The target is a metal-binding protein from Enterobacteriaceae, possibly a single domain of it. Its site spans several helices and the adjoining loops, mixing nonpolar patches with acidic side chains. An 80-residue minibinder meets it with a sheet and a helix. All structures and binding effects described here come from computation rather than experiment.

Target sequence: MKTGPLNESELEWLDDILTKYNTDHAILDVAELDGLLTAVLSSPQEIEPEQWLVAVWGGADYVPRWASEKEMTRFMNLAFSTYGRYRRASERIPGAV

Starting binder: DNISIHQLAKNIYLVRVEGFSGLFDAKNKKGIAFFPSRSKKRKKSIEEFIKIIAEKLGVDVESLKKVYEKHKEKLEFLKQ

Predicted structure:
Amino acid sequence: MKTGPLNESELEWLDDILTKYNTDHAILDVAELDGLLTAVLSSPQEIEPEQWLVAVWGGADYVPRWASEKEMTRFMNLAFSTYGRYRRASERIPGAV
Amino acid sequence: DNISIHQLAKNIYLVRVEGFSGLFDAKNKKGIAFFPSRSKKRKKSIEEFIKIIAEKLGVDVESLKKVYEKHKEKLEFLKQ
Repeated sequence: MKTGPLNESELEWLDDILTKYNTDHAILDVAELDGLLTAVLSSPQEIEPEQWLVAVWGGADYVPRWASEKEMTRFMNLAFSTYGRYRRASERIPGAV
Repeated sequence: DNISIHQLAKNIYLVRVEGFSGLFDAKNKKGIAFFPSRSKKRKKSIEEFIKIIAEKLGVDVESLKKVYEKHKEKLEFLKQ
């Protein structure tokens, strides 16, 4: 499991993936992904990872046909690492509840 | 007509309009968070976006403005 914030290379890779599989329904870039994850963690109802992961692409019908399992796994690892880090940081903000 | 809506939980919807995204609580008719894309595709001001969403979802404009400012501060905190 990755620790700490994503580095510049990892962020660039995520941007490349979002561009590679971009559609009119998908999130455009890392900034929008960052906003989505922060918003999800602000929700009064818990949102399951499978729901916000699908939302990255704009719905189940638009989830990429990944070029390789390694590519999919890398995306998942980076997205979950970011989500988990934000979740832990969010739990440290008493007024966030 | 360029509005997409995705259900993320029973009463929670992700709405996208021209490069802006917002998370909304349909039960309480309230905005939860807004986040713009960094893309140049974003043509509307944040105020225009808020007015459109307030009208379509029946949510108070001032409530949405507060959500946007609160979310912006949280994003800056999390990036440290």

Each round mutates the incumbent, the best binder so far, and is judged against it.

Round 1 changes Ile12 to Phe and His71 to Arg. Ile12, on the binder's second strand, rests against target Pro44 and Gln45, while His71, on its second helix, meets target Thr38 and Ala39. Predicted binding is reduced. The complex cannot be placed reliably, so neither new side chain's contacts can be read, though both are larger and may crowd the interface.

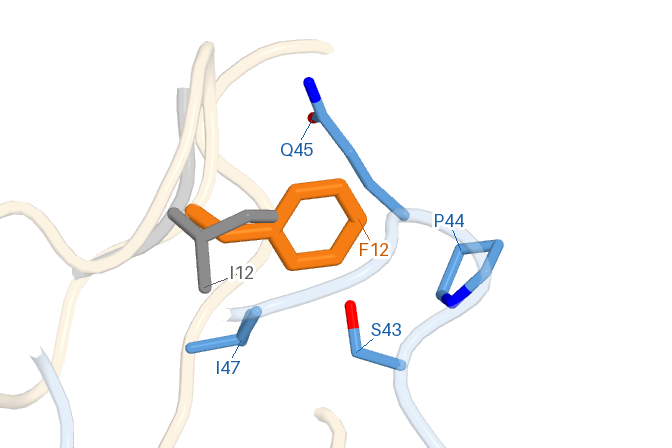
Ile12 to Phe near target Pro44 and Gln45, with the old side chain gray, the new one orange and target residues blue. Throughout, dashed lines are the polar contacts of just the one model drawn; the text goes by what most predictions agree on, which may be fewer bonds.

Round 2 tries Leu23 to Gln and Ser39 to Thr. Leu23 lies on the third strand against target Ala39, and the loop residue Ser39 grazes target Leu28. This is a poorer predicted binder. Its pose is uncertain, but a polar amide would plausibly suit the alanine's methyl group less well than leucine does.

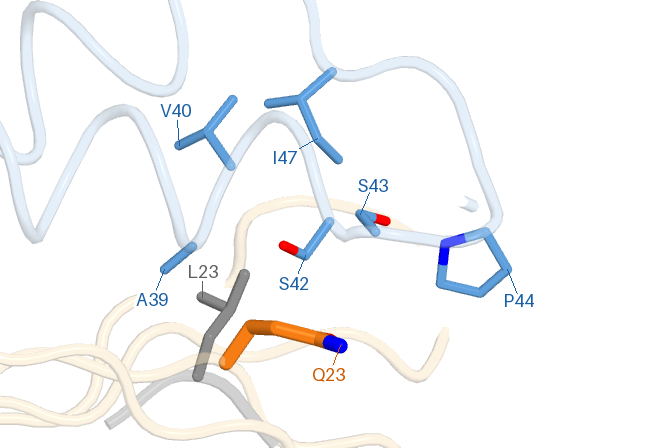
Leu23 to Gln near target Ala39 and Val40.

Round 3 makes Arg16 to Lys and Lys74 to Leu. From the second strand, Arg16 hydrogen-bonds to the backbone of target His25 and Ala26 and forms a salt bridge with Glu32. The helical Lys74 touches target Thr38 and hydrogen-bonds to Ser42. Predicted binding is improved, and both mutations are kept. Lys16 preserves the salt bridge and leans on His25, Leu74 makes only light contact, and binder His71 gains a hydrogen bond to Thr38. Keeping one useful charge while removing another from a largely uncharged patch may explain the result.

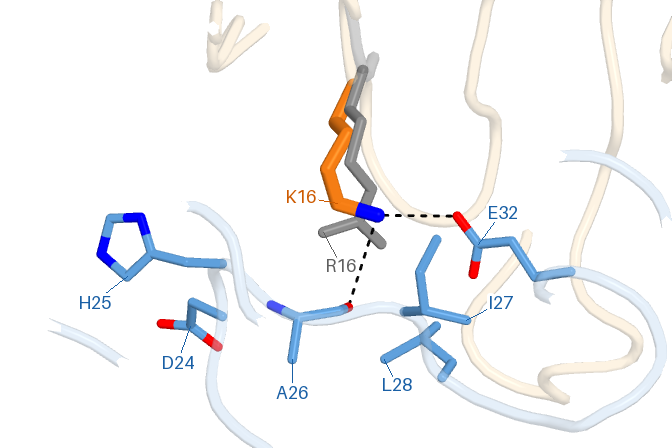
Arg16 to Lys near target His25, Ala26 and Glu32.

Round 4 brings Leu8 to Tyr and Asn11 to Tyr. Leu8, on the first strand, contacts target Ile47, while Asn11 brushes target Gln45 from a loop. The outcome is a large predicted loss. No dependable pose emerges, so crowding by the rings is only a guess.

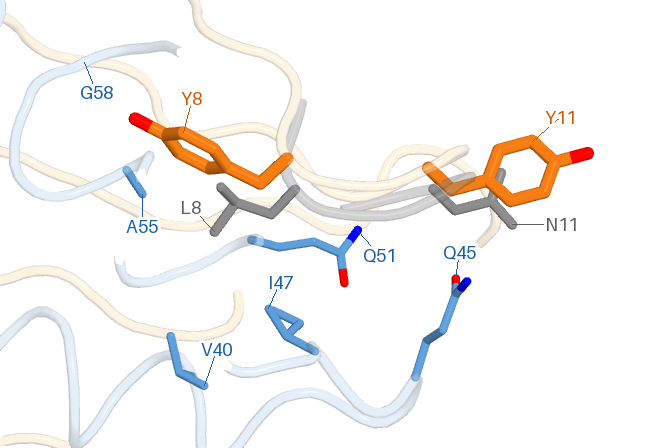
Leu8 to Tyr and Asn11 to Tyr near target Gln45, Ile47 and Gln51.

Round 5 changes Pro36 to Ala and His71 to Thr. Pro36, on the fourth strand, skims target Ala31 and Glu32. His71 lies against target Gly35 and Thr38, hydrogen-bonding to Thr38 and the helix backbone. Predicted binding is stronger, and this becomes the incumbent. Neither new residue touches much, but binder Ser37 now hydrogen-bonds to target Asp29, Leu74 settles onto target Thr38, and Lys79 reaches target Tyr86. A smaller side chain or a freer backbone may let the neighbors seat better.

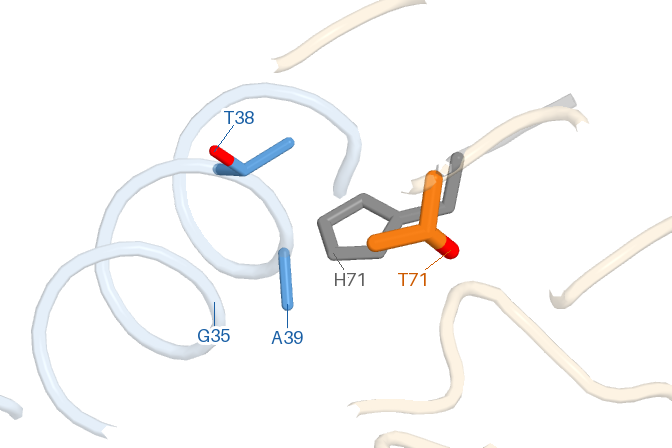
His71 to Thr near target Gly35, Thr38 and Ala39.

Round 6 takes Phe77 to Tyr and Leu78 to Phe, both on the second helix. Phe77 touches target Ile93, and Leu78 nestles among target Thr38, Tyr86, Ala89 and Ser90. Predicted binding is essentially unchanged, and the incumbent stays. Both rings retain the old partners and add backbone hydrogen bonds, while the contacts of binder Ser37 with Asp29 and Lys79 with Tyr86 lapse. Gains and losses may cancel.

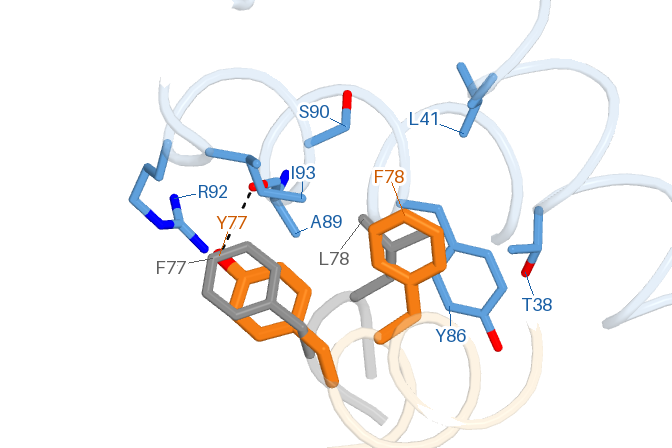
Phe77 to Tyr and Leu78 to Phe near target Thr38, Tyr86, Ala89 and Ile93.

Round 7 tests Ile32 to Tyr and Leu75 to Tyr. Ile32, on the fourth strand, covers target Ser42, Ser43 and Pro44, and the helical Leu75 lies against target Asp34. Predicted binding is much weaker. The tyrosines hydrogen-bond to Ser43 and Asp34 respectively, but binder Lys79 leaves target Tyr86. Their bulk may cost more than the new bonds return.

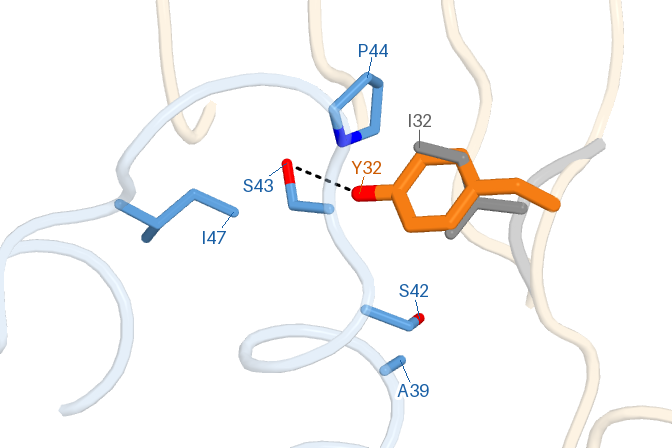
Ile32 to Tyr near target Ser42, Ser43 and Pro44.

Round 8 pairs Leu23 to Thr with Lys79 to Tyr. Leu23 rests on target Ala39, and Lys79, at the helix's end, on target Tyr86. The result is a predicted loss. Thr23 still touches Ala39, while Tyr79 trades Tyr86 for a hydrogen bond to target Asp34. Either thinner nonpolar cover or the loss of a positive charge near that aspartate could be responsible.

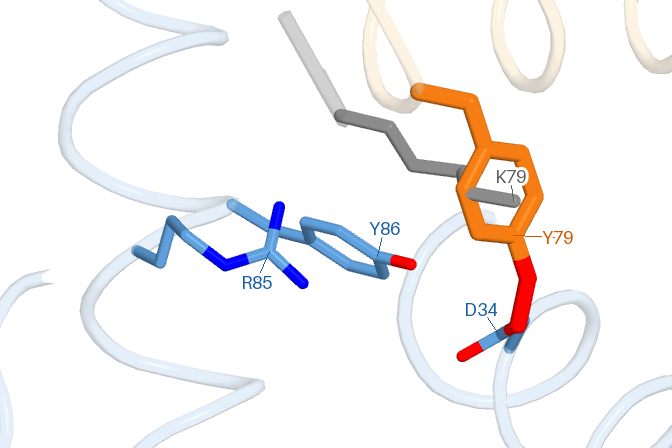
Lys79 to Tyr near target Asp34 and Tyr86.

Round 9 combines Ile12 to Phe with Lys16 to Gln. Ile12 contacts target Pro44 and Gln45, while Lys16 touches target His25 and Ala26 and pairs with Glu32. The variant is a poorer predicted binder. Phe12 keeps the same partners, but Gln16 only grazes His25. The missing salt bridge is a likely cause, although Phe12 was also present in round 1's predicted loss.

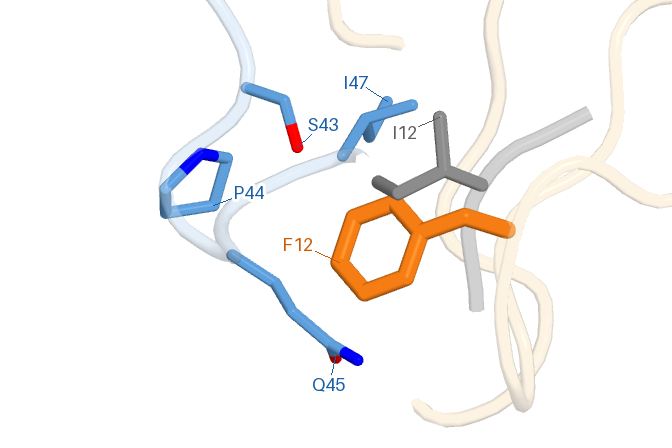
Ile12 to Phe near target Pro44, Gln45 and Ile47.

Round 10 makes Gly19 to Ala and Leu78 to Ala. The loop residue Gly19 sits lightly by target Leu28 and Glu32, and Leu78 fills the space among target Thr38, Tyr86, Ala89 and Ser90. Predicted binding is sharply reduced. Ala19 touches much what glycine did, whereas Ala78 reaches only Tyr86. An underfilled hollow is the probable explanation, though losing glycine could also strain the loop.

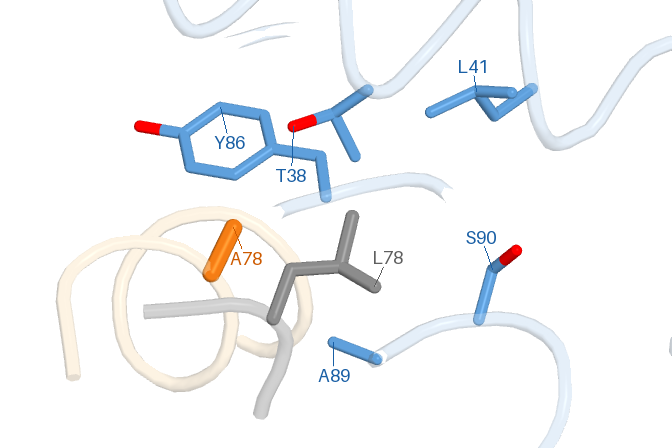
Leu78 to Ala near target Thr38, Tyr86, Ala89 and Ser90.

Round 11 changes Ile12 to Lys and Ala33 to Lys. Ile12 sits against target Pro44 and Gln45, and Ala33, on the fourth strand, against target Ala39. A large predicted loss follows. The pose is too uncertain to interpret, but long, charged side chains seem ill-suited to these uncharged surfaces, especially where two alanines met.

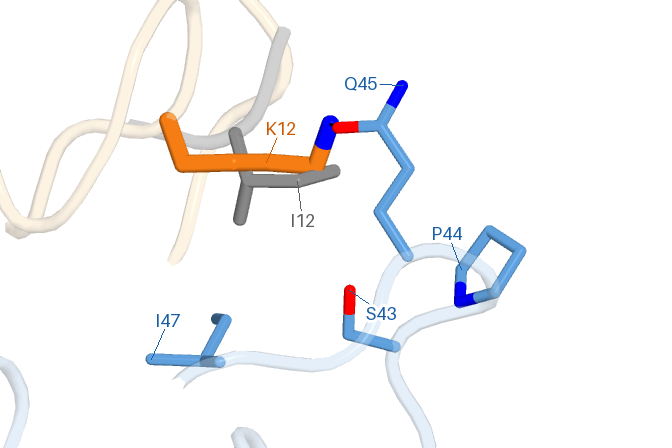
Ile12 to Lys near target Pro44 and Gln45.

Round 12 tries Glu18 to Asp and Phe77 to Tyr. Glu18, in a loop, has no lasting target contact, and Phe77 leans on target Ile93. Predicted binding stays about level, so neither mutation is kept. Asp18 just reaches target Leu28 and Tyr77 remains on Ile93, suggesting that the ring matters more than the hydroxyl.

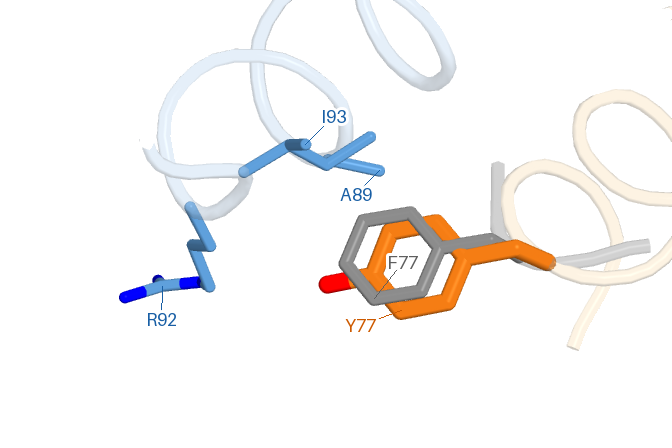
Phe77 to Tyr near target Ala89, Arg92 and Ile93.

Round 13 introduces Leu14 to Met and Lys30 to Thr. Leu14, on the second strand, touches target Leu36, while Lys30, on the fourth, has no consistent partner. This is a better predicted binder and becomes the incumbent. Met14 spans target Leu36 and Ala55, binder Leu8 also reaches Ala55, and binder Leu23 adds target Val40. Flexible methionine probably completes this nonpolar patch, though Thr30, still without steady contact, could help indirectly.

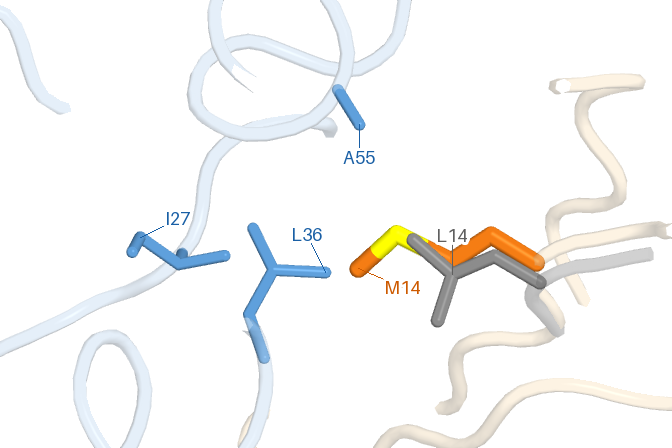
Leu14 to Met near target Ile27, Leu36 and Ala55.

Round 14 changes Leu75 to Arg and Leu78 to Phe. Leu75 now touches target Asp34 and Tyr86, with Leu78 in its hollow beside Thr38 and Tyr86. Predicted binding is far weaker. Phe78 reaches target Leu41. Arg75 forms a salt bridge with Asp34 but leaves Tyr86, and binder Lys79 loses both its Asp34 salt bridge and its Tyr86 contact. Since Phe78 was tolerated in round 6, arginine is the likelier cause.

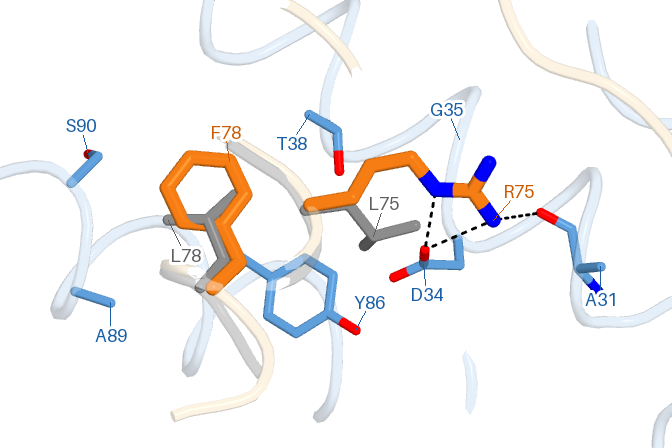
Leu75 to Arg and Leu78 to Phe near target Asp34, Thr38 and Tyr86.

Round 15 pairs Leu75 to Arg with Phe77 to Tyr. Leu75 contacts target Asp34 and Tyr86, and Phe77 target Arg92 and Ile93. The design is a much poorer predicted binder. Tyr77 keeps only Ile93, and Arg75 again pairs with Asp34, lying along target Gly35 and Thr38 instead of Tyr86. Tyr77 appeared in two neutral rounds, which further implicates arginine. Its salt bridge apparently cannot replace leucine's compact fit.

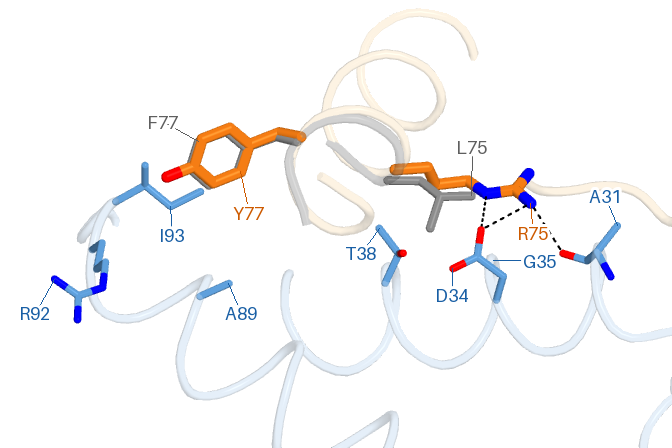
Leu75 to Arg and Phe77 to Tyr near target Asp34, Thr38 and Ile93.

Round 16 takes Ile12 to His and Leu78 to Arg. Ile12 lies on target Pro44 and Gln45, and Leu78 among target Thr38, Tyr86, Ala89 and Ser90. Predicted binding is greatly reduced. His12 hydrogen-bonds to target Ser43 and Gln45 but gives up Pro44, and Arg78 hydrogen-bonds to Ser90. Binder Leu8, Leu23 and Ile32 each lose a nonpolar contact. Polar groups at these sites probably disturb the wider packing.

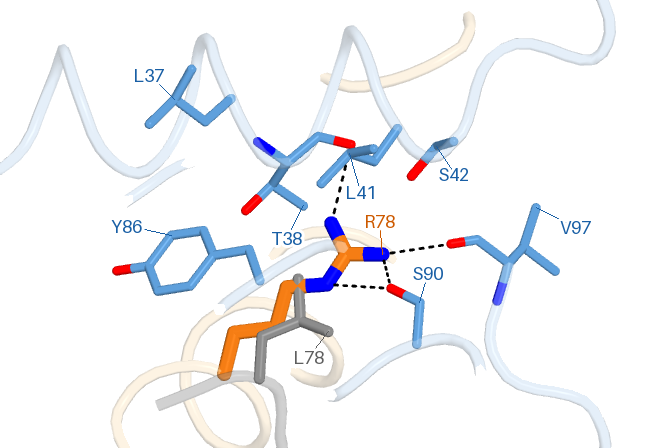
Leu78 to Arg near target Thr38, Leu41, Tyr86 and Ser90.

Round 17 makes Lys16 to Leu and Leu23 to Ile. Lys16 touches target His25, bonds to the Ala26 backbone and pairs with Glu32, while Leu23 covers target Ala39 and Val40. The predicted loss is large. Leu16 meets target Ala26 and Ile27 but forms neither polar bond, and Ile23 misses Val40. Both the lost charge and the shorter reach could contribute.

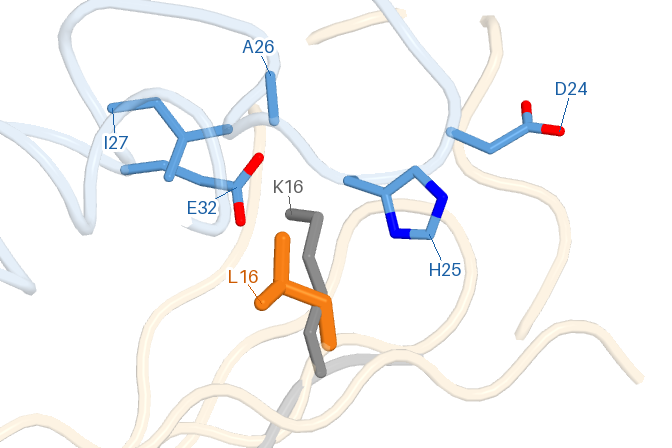
Lys16 to Leu near target His25, Ala26, Ile27 and Glu32.

The best design is that of round 13, a far better predicted binder than the start, with a confidently modelled interface. It carries Leu14 to Met, Arg16 to Lys, Lys30 to Thr, Pro36 to Ala, His71 to Thr and Lys74 to Leu. These arrived in pairs, so their individual contributions are unresolved.

Final binder: DNISIHQLAKNIYMVKVEGFSGLFDAKNKTGIAFFASRSKKRKKSIEEFIKIIAEKLGVDVESLKKVYEKTKELLEFLKQ

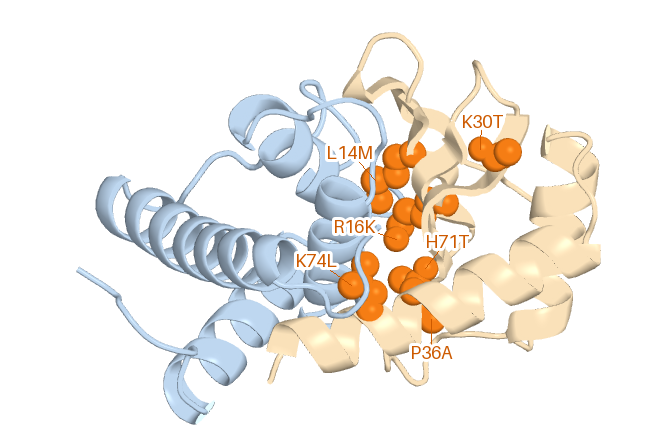
The final complex, with the target pale blue, the binder pale orange and side chains that differ from the start as orange spheres.

For this target, the predictions favor a nonpolar sheet face: binder Leu8 on target Ile47 and Ala55, Met14 on Leu36 and Ala55, Leu23 on Ala39 and Val40, and Ile12 and Ile32 around Pro44. Binder Ala33 and the unvaried Phe35 complete the cover of target Ala39. At the edges, they favor positive charge, with binder Lys16 at target Glu32 and Lys79 at Asp34.

On the binder's helix, they favor a small residue at 71, leucine at 74 and 75, phenylalanine or tyrosine at 77 against target Ile93, and leucine, or possibly phenylalanine, at 78 between target Thr38 and Tyr86. They disfavor neutralizing binder position 16, shrinking or charging 78, placing arginine or tyrosine at 75, and putting bulky or polar substitutes on the sheet's nonpolar face. A new hydrogen bond or salt bridge gained at the expense of that packing repeatedly accompanies weaker predicted binding.